The target is UPF0102 protein F6R98_01345, from Gammaproteobacteria.

Target sequence: MKGGAARRDNAHLVSGRQAEDCALTFLEKNGLRLLDRNFLCRGGEIDLIMLDGVQLVFVEVRFRSSSRFGGAAESVDGRKQARIARAASWYMSSRRLDCPARFDVVAVSPGNEELKVDWIPDAFHGGES

Starting nanobody, numbered sequentially along the chain: QVQLQESGGGLVQAGGSLRVSCAASGRPVSDFAMAWFRQAPGKEREFLAAMRWSGSTVYGDSVRGRFTISRDYAKNSVDLQLDGLRPEDTAVYYCAAGIGGEPNWDTRLVAYWGQGTQVTVSS

This is the structural model for those sequences.
């Protein structure tokens, strides 16, 4: 069945999809439940939309292919934050959701034997400008 | 942790009324969107009514005008007044707490379910 090595899972060739899947698995192990992924709307997109108890969680997954760990988790700039917040607002309004929400960042980076996950709950606040 | 306890079910004559209640423990009912569902044997779970986090209400088409959802902050409960009951209203009535949403209450939007209370309407 799987006679050859999986070249796409090579330690130095990690795709954005692999990073997103890794983040999802990590968050599910931490008790969050997936509601939606790769949500797109006019003006924004959200990688993962999850539920933590009764709190809606909008997740930005970041991947760094370099050895510079930590920086990816802190590098979601204000323009990207605004786009995520806009998509989140659209997601909630179109579904008539008025529950609490937060924005998390999950940074995925190369590790020694497997991907390293750095989860930053409540990493930024949604807001205009 | 939140626990939901339904009460008020029972046997009632067609045309009668019942009030089912869902008491929450652990957190105030105002922390959730709250909803009532029912499930008859062999049928899918049916949405009946919801009270959103904001306090606004939504009703399913089959019960509009007959059922009324309300909150009782003193008892920390969400109640459903069942009026004009018919034999086809016979079901287990379930309380749910979650993040809500317009009629798209799929199971992933519910964080907590109650155990259910039986309502039986005799002809």
């Amino acid at each position: 069945m799987k006679g050859g090595a999986a070249r796409r899972d090579n330690a130095h060739l990690v795709s954005g999809r692999q990073a997103e899947d890794c983040a999802l698995t990590f968050l599910e192990k931490n008790g969050l439940r997936l509601l939606d992924r790769n949500f797109l709307c006019r003006g924004g997109e959200i990688d993962l939309i999850m539920l933590d108890g009764v709190q809606l969680v909008f997740v930005e997954v970041r991947f760094r292919s370099s050895s510079r760990f930590g920086g990816a988790a802190e590098s979601v700039d204000g323009r990207k934050q605004a786009r995520i917040a806009r998509a989140a607002s659209w997601y909630m309004s179109s579904r008539r959701l008025d529950c609490p929400a937060r924005f998390d960042v999950v940074a995925v980076s190369p590790g020694n034997e497997e991907l390293k996950v750095d989860w930053i709950p409540d990493a930024f606040h949604g807001g205009e400008s | 942790q939140v626990q939901l306890q339904e009460s008020g079910g029972g046997l009632v004559q067609a045309g009668g009324s019942l009030r089912v209640s869902c008491a929450a423990s652990g957190r105030p009912v105002s922390d959730f969107a709250m909803a009532w569902f029912r499930q008859a044997p062999g049928k899918e779970r049916e949405f009946l009514a919801a009270m959103r986090w904001s306090g606004s209400t939504v009703y399913g088409d089959s019960v509009r005008g007959r059922f009324t959802i309300s909150r009782d902050y003193a008892k920390n409960s969400v109640d459903l007044q069942l009026d004009g009951l018919r034999p086809e209203d016979t079901a287990v009535y379930y309380c749910a707490a979650g993040i809500g949403g317009e009629p798209n209450w799929d199971t992933r939007l519910v964080a907590y379910w109650g155990q259910g209370t039986q309502v039986t309407v005799s002809s």

Every structure and outcome here is computed rather than measured, so any statement about binding is a prediction from a modelled interface.

Q: The binder's Leu109, in the CDR3 loop, rests against target Leu35. What does Leu109Arg do?

A: It outperforms the starting design in silico and is carried forward. Arg109 sits near the like-charged target Arg95, and binder Ser54 loses a backbone hydrogen bond to target Asp98. These contacts do not explain the gain.

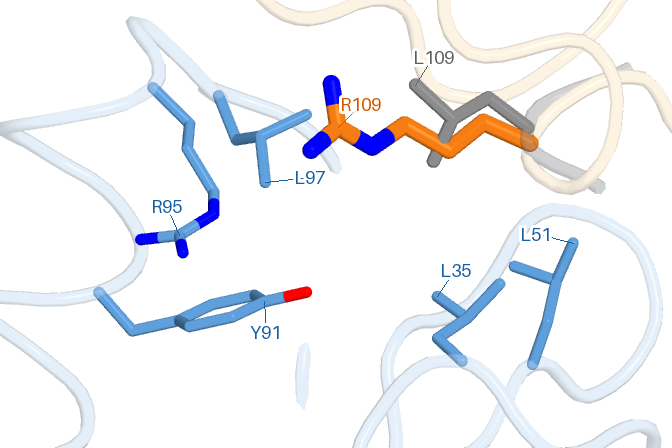
Leu109Arg near target Leu35 and Arg95, with the old side chain gray, the new one orange and target residues blue. In every panel, a dashed line is a polar contact in that particular model; some don't hold up in repeat predictions, and the text doesn't count them.

Q: Binder Glu102, in CDR3, forms a salt bridge with target Arg96 and a backbone hydrogen bond with Arg95. How does Glu102Leu fare?

A: It underperforms the best design so far in silico. Leucine keeps the backbone bond and lies against both arginines, and binder Ser54 regains its lost bond. The likely cost is leaving Arg96 without an acidic partner.

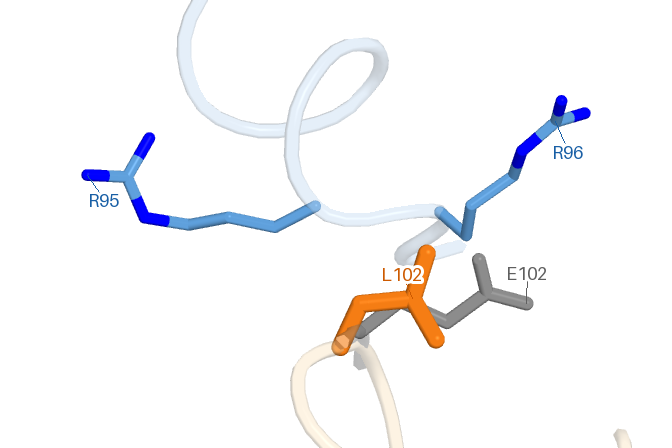
Glu102Leu beside target Arg95 and Arg96.

Q: Binder Ala111, also in CDR3, sits against target Gly53. What follows from Ala111Gly, which removes its methyl group?

A: The variant outperforms in silico and becomes the best design so far. Gly111 only grazes target Leu51 and Gly53, and binder Ile99 leaves Val54, but binder Trp53 and Ser54 gain hydrogen bonds to target Asp98. A smaller, more flexible residue may let the binder settle differently.

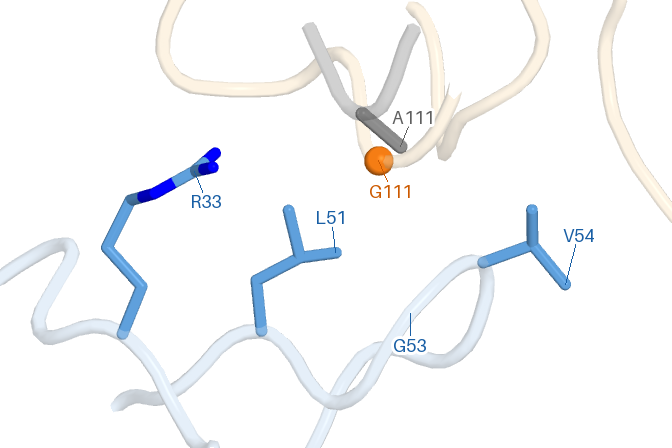
Ala111Gly near target Leu51 and Gly53.

Q: Binder Ser56, in CDR2, brushes target Asp98. In CDR3, Gly98 brushes target Val54, and Tyr112 covers Gly53 and Val54. What about Ser56Asp, Gly98Lys and Tyr112Phe together?

A: They underperform in silico by a wide margin, and no reliable bound arrangement emerges. An acid near target Asp98 could be repelled, and lysine may not fit where glycine did, but the trial cannot separate these effects.

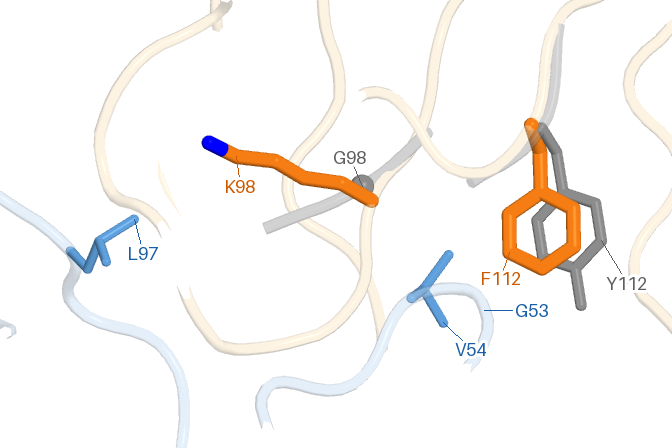
Tyr112Phe and Gly98Lys laid onto the earlier design's pose, near target Gly53, Val54 and Leu97.

Q: Binder Gly98 lies by target Val54, Gly101 skims Arg95 through Leu97, and Glu102 contacts Arg95 and Arg96. How do Gly98Glu, Gly101Ala and Glu102Val compare?

A: In silico they greatly underperform the best design so far, with no trustworthy placement on the target. Replacing glycines and adding a branched valine may restrict the shape of CDR3.

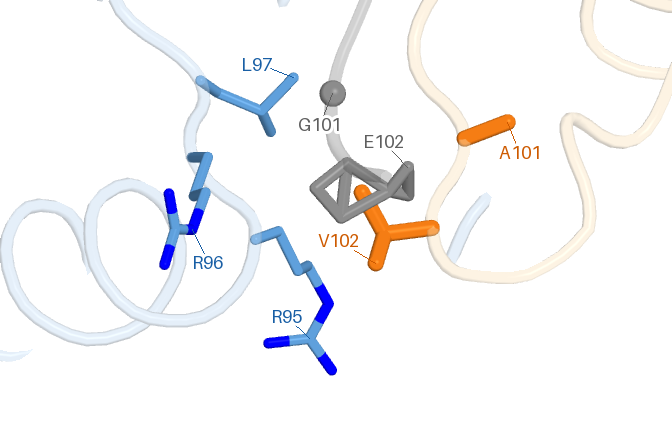
Glu102Val and Gly101Ala laid onto the earlier design's pose, beside target Arg95, Arg96 and Leu97.

Q: Binder Arg109 is still close to target Arg95. What happens with Arg109Tyr?

A: It performs about the same in silico, so arginine stays. The ring settles on target Leu35 and Leu97, and binder Arg27 reaches Val54, while binder Trp53 loses its backbone bond to Asp98. The gains and the loss may cancel.

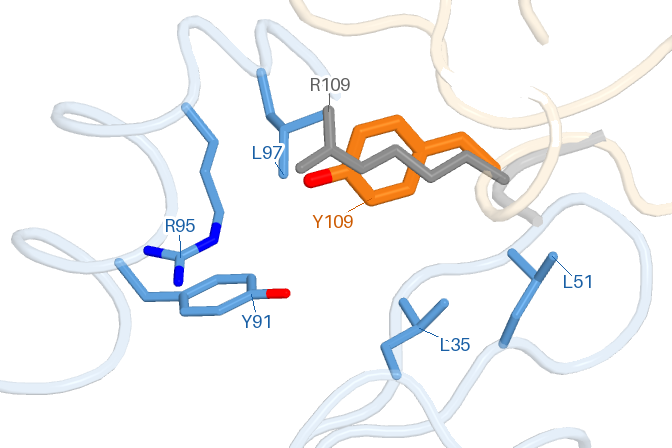
Arg109Tyr among target Leu35, Arg95 and Leu97.

Q: Binder Phe32, in CDR1, leans on target Val54, which Gly98 just reaches. Binder Arg108, in CDR3, makes hydrogen bonds with target Arg33 and the Leu35 backbone. What comes of Phe32Arg, Gly98Gln and Arg108Lys?

A: The combination underperforms severely in silico and cannot be placed with confidence. Plausible causes include a charge against nonpolar Val54, crowding at binder position 98 and lysine's poorer capacity for hydrogen bonding.

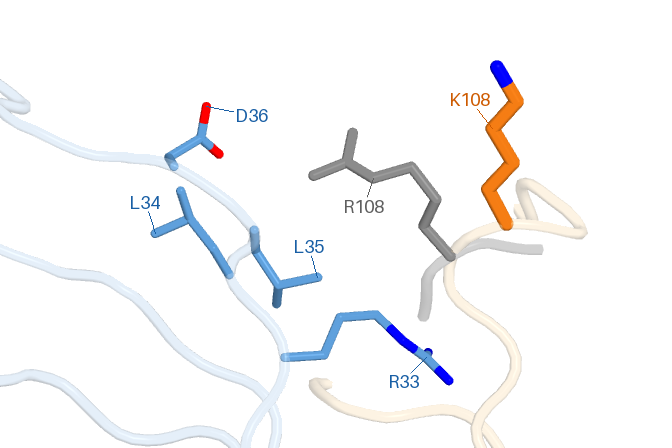
Arg108Lys laid onto the earlier design's pose, near target Arg33 and Leu35.

Q: Binder Ser56 grazes target Asp98, Arg109 neighbors Arg95, and Gly111 lightly meets Leu51 and Gly53. How do Ser56Thr, Arg109Thr and Gly111Val fare?

A: This set underperforms in silico. Thr109 meets target Leu35, Thr56 has no lasting contact, and Val111 makes only glancing ones. Binder Ile99 shifts from target Gln55 and Leu56 to Val54, and Tyr112 leaves Gly53. Bulk at position 111 may displace the loop, though that edit is not isolated.

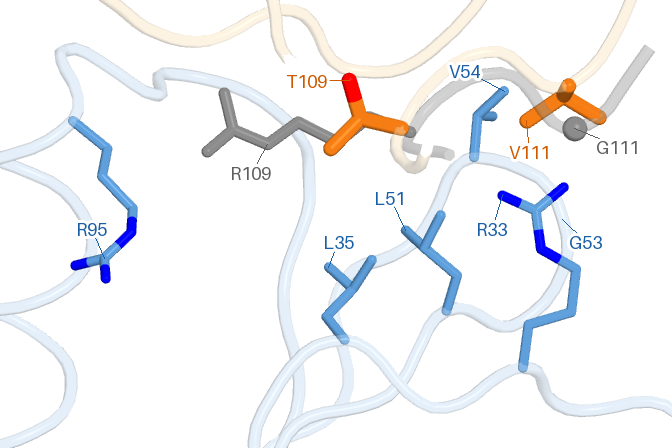
Arg109Thr and Gly111Val near target Leu35, Leu51 and Gly53.

Q: Binder Val110, in CDR3, makes a backbone hydrogen bond with target Arg33. What is the effect of Val110Ala?

A: Alanine underperforms valine in silico. The bond survives, so the contacts offer no explanation. Valine may help support the loop's own shape.

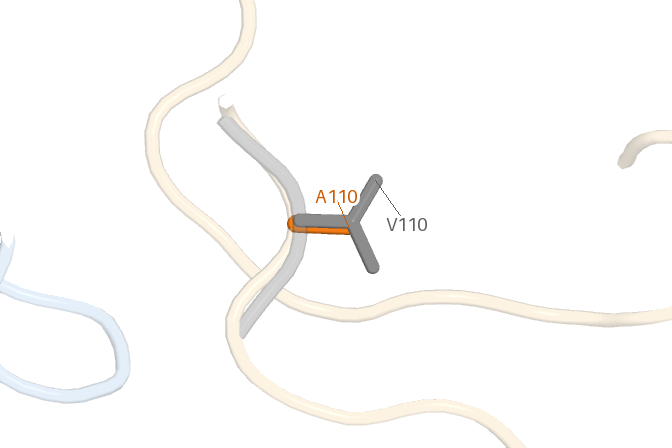
Val110Ala, with no target residue close enough to be drawn.

Q: Binder Trp53, in CDR2, bonds to target Asp98 and lies along Asp98, Cys99 and Pro100. Binder Gly98 skirts Val54, and Ile99 nestles among target Leu51, Gln55, Leu56, Leu97 and Cys99. What do Trp53Val, Gly98Ile and Ile99Leu do?

A: They underperform heavily in silico, leaving no dependable model of the complex. Although all the new residues are hydrophobic, shape probably matters: valine covers far less than tryptophan, leucine branches differently from isoleucine, and position 98 gains bulk.

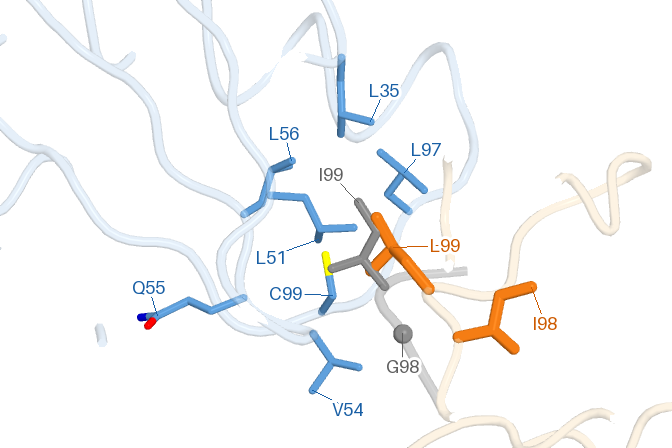
Ile99Leu and Gly98Ile near target Leu51, Val54, Leu56 and Cys99.

Q: Binder Phe32 and Gly98 border target Val54, while Gly100, in CDR3, just meets Leu97. What about Phe32Leu, Gly98Phe and Gly100Met?

A: The variant greatly underperforms in silico, and its position on the target is uncertain. Large side chains in place of the glycines may keep CDR3 from lying close to the surface.

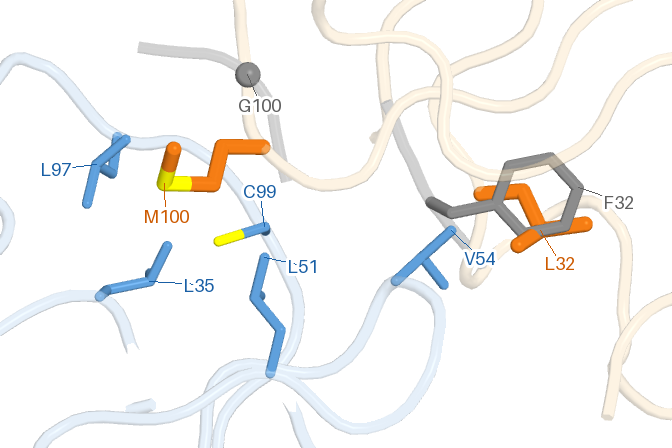
Gly100Met and Phe32Leu near target Val54 and Leu97.

Q: Binder Arg52, in CDR2, lightly contacts target Arg96 and Asp98, Gly100 brushes Leu97, and Arg108 bonds to Arg33 and Leu35. How do Arg52Glu, Gly100Gln and Arg108Phe compare?

A: In silico they underperform by a large margin, without a credible bound pose. Phenylalanine cannot make arginine's side-chain hydrogen bonds, glutamate may repel target Asp98, and glutamine may crowd the loop. Any of these could contribute.

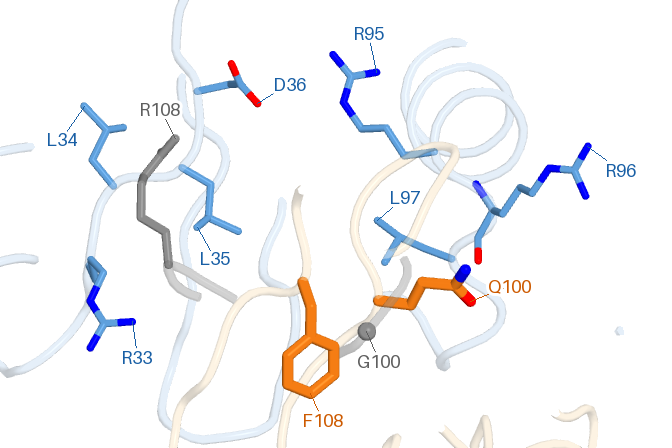
Arg108Phe and Gly100Gln laid onto the earlier design's pose, near target Arg33, Leu35 and Leu97.

Q: Binder Arg52 has only that light contact with target Arg96 and Asp98. What does Arg52Tyr do alone?

A: It underperforms the best design so far in silico. Tyr52 finds no stable partner, and binder Trp53 and Ser54 lose their hydrogen bonds to Asp98. The ring probably disturbs how CDR2 meets that acid.

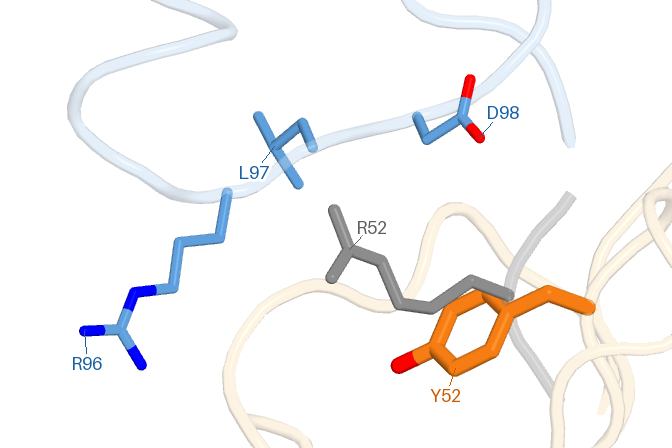
Arg52Tyr near target Arg96 and Asp98.

Q: Binder Arg109 lies near target Arg95, Val110 bonds to Arg33, and Tyr112 covers Gly53 and Val54. What follows from Arg109Leu, Val110Leu and Tyr112Lys?

A: Together they underperform in silico. Leu109 returns to target Leu35, Lys112 keeps tyrosine's partners, and binder Val2 reaches Val54. However, backbone bonds disappear between binder 110 and target Arg33, Trp53 and Asp98, and Glu102 and Arg95. Those losses likely outweigh the added packing.

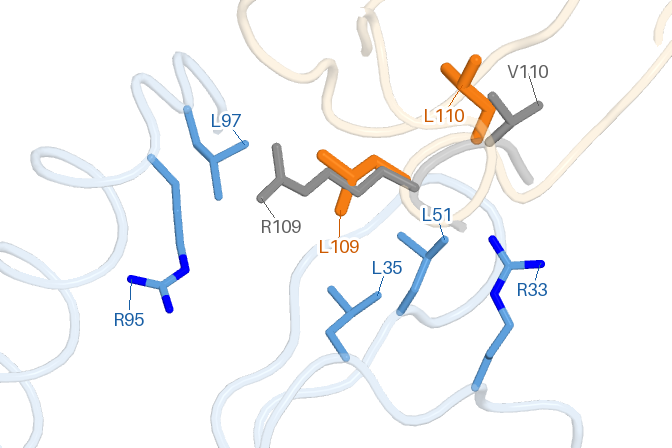
Arg109Leu and Val110Leu near target Arg33, Leu35 and Leu51.

Q: In the binder's CDR3, Gly101 skims target Arg95 through Leu97, Pro103 has no regular contact, and Arg109 neighbors Arg95. What do Gly101Ser, Pro103Glu and Arg109Tyr bring?

A: They outperform the best design so far in silico, and all are carried forward. Tyr109 lies on target Leu35 and Leu97, Ser101 keeps the same light contacts, and Glu103 has no steady partner. Binder Gly100 gains a backbone bond with target Asp98 as Trp53 loses its own, and Glu102's backbone bond moves from Arg95 to Arg96. Since tyrosine alone was neutral, the other edits probably contribute, perhaps by realigning the loop.

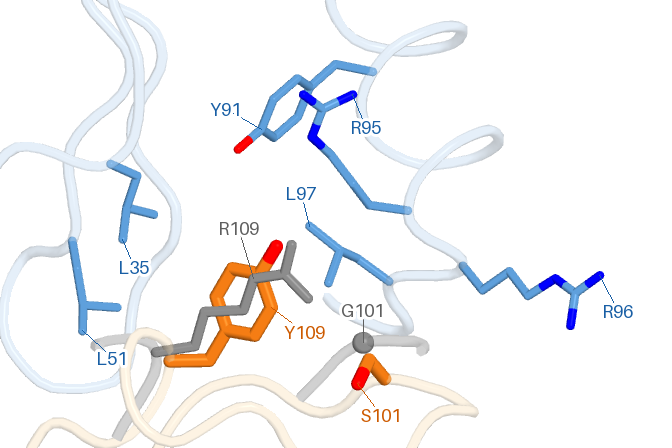
Arg109Tyr and Gly101Ser near target Leu35, Arg96 and Leu97.

Q: Binder Arg52 now forms a salt bridge with target Asp98, Gly98 brushes Val54, and Tyr109 rests on Leu35 and Leu97. How do Arg52His, Gly98Tyr and Tyr109Met fare?

A: The trio underperforms sharply in silico. His52 has no persistent contact, while Tyr98 and Met109 only graze the target. Binder Ser54 loses its bonds to Asp98, and Trp53 leaves Pro100. A loosened CDR2 is one likely part of the decline.

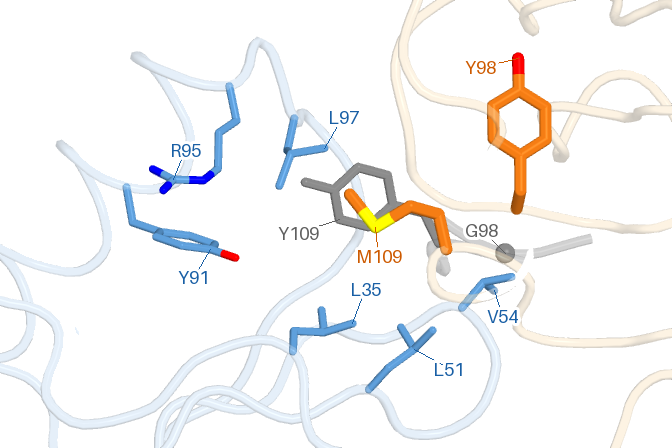
Tyr109Met and Gly98Tyr near target Leu35, Val54 and Leu97.

Q: Binder Tyr109 lies on target Leu35 and Leu97, with Arg95 nearby. What happens with Tyr109Asp?

A: It greatly underperforms in silico. Asp109 forms a salt bridge with Arg95 but gives up the leucine contacts. A short, charged group probably suits this largely nonpolar patch poorly, whereas arginine has a long hydrocarbon stem and can hold its charge farther out.

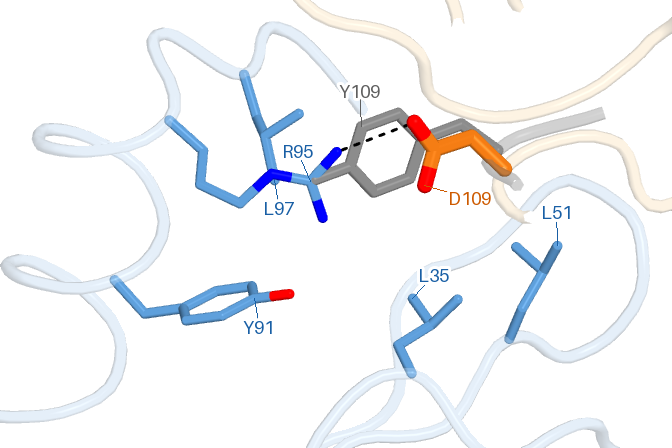
Tyr109Asp among target Leu35, Arg95 and Leu97.

Q: Binder Arg52 pairs with the charge of target Asp98, Ser54 hydrogen-bonds to that same residue, and Glu102 has a salt bridge and backbone bond with Arg96. What comes of Arg52Thr, Ser54Arg and Glu102Leu?

A: The combination outperforms the best design so far in silico and is kept. Binder Thr52 and Trp53 hydrogen-bond to target Asp98, and Arg54 supplies the salt bridge. Leu102 keeps the backbone bond and lies against Arg96 and Asp98, while Tyr109 leaves Leu35. Glu102Leu underperformed alone, but binder Glu103 now pairs with Arg96, which may free position 102 for packing. No single edit can take the credit.

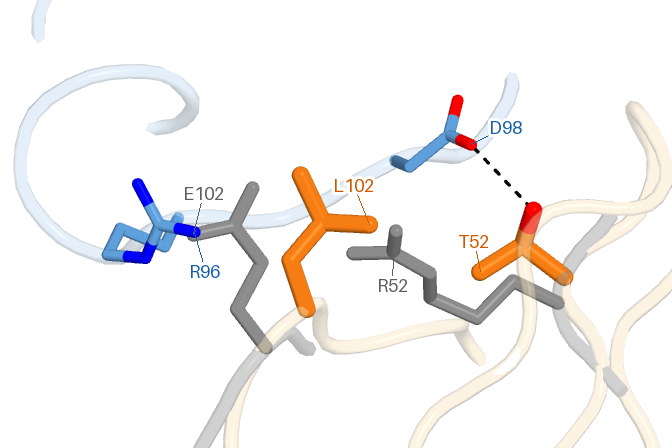
Glu102Leu and Arg52Thr beside target Arg96 and Asp98.

This last variant is the best overall. It far outperforms the start in silico and has a confidently predicted interface, carrying Arg52Thr, Ser54Arg, Gly101Ser, Glu102Leu, Pro103Glu, Leu109Tyr and Ala111Gly.

Final sequence: QVQLQESGGGLVQAGGSLRVSCAASGRPVSDFAMAWFRQAPGKEREFLAAMTWRGSTVYGDSVRGRFTISRDYAKNSVDLQLDGLRPEDTAVYYCAAGIGSLENWDTRYVGYWGQGTQVTVSS

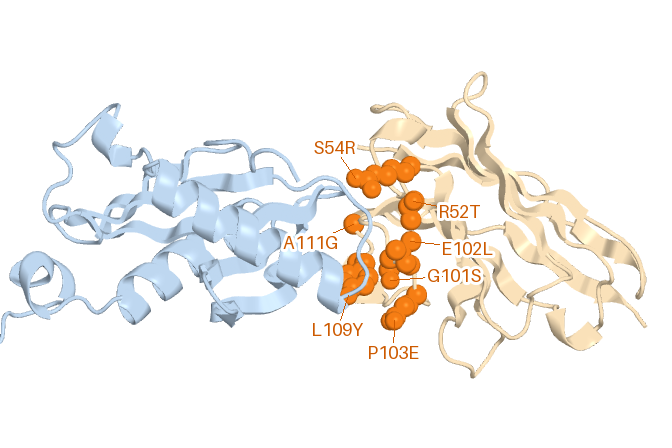
The whole final complex, with the target pale blue, the binder pale orange and side chains that differ from the start as orange spheres.

The predictions favor a binder that surrounds target Asp98 with hydrogen-bond donors and a positive charge, here Thr52, Trp53 and Arg54, and offers target Arg96 an acid such as Glu103. Backbone bonds from binder positions 100 and 102 hold that same target loop, while Arg108 and Val110 hold the strand at Arg33 and Leu35.

Nonpolar contacts complete the modelled interface. Binder Ile99 sits among target Leu51, Leu56 and Cys99, Trp53 reaches Pro100, and Phe32 and Tyr112 cover Val54. Binder position 109 does best with a long or aromatic side chain, 110 with valine and 111 with glycine.

The predictions disfavor aspartate at binder position 109, tyrosine at 52 and leaving target Arg96 without an acidic partner. Binder Gly98 and Gly100 seem best left alone: every variant replacing either greatly underperforms in silico, although each also carries other edits.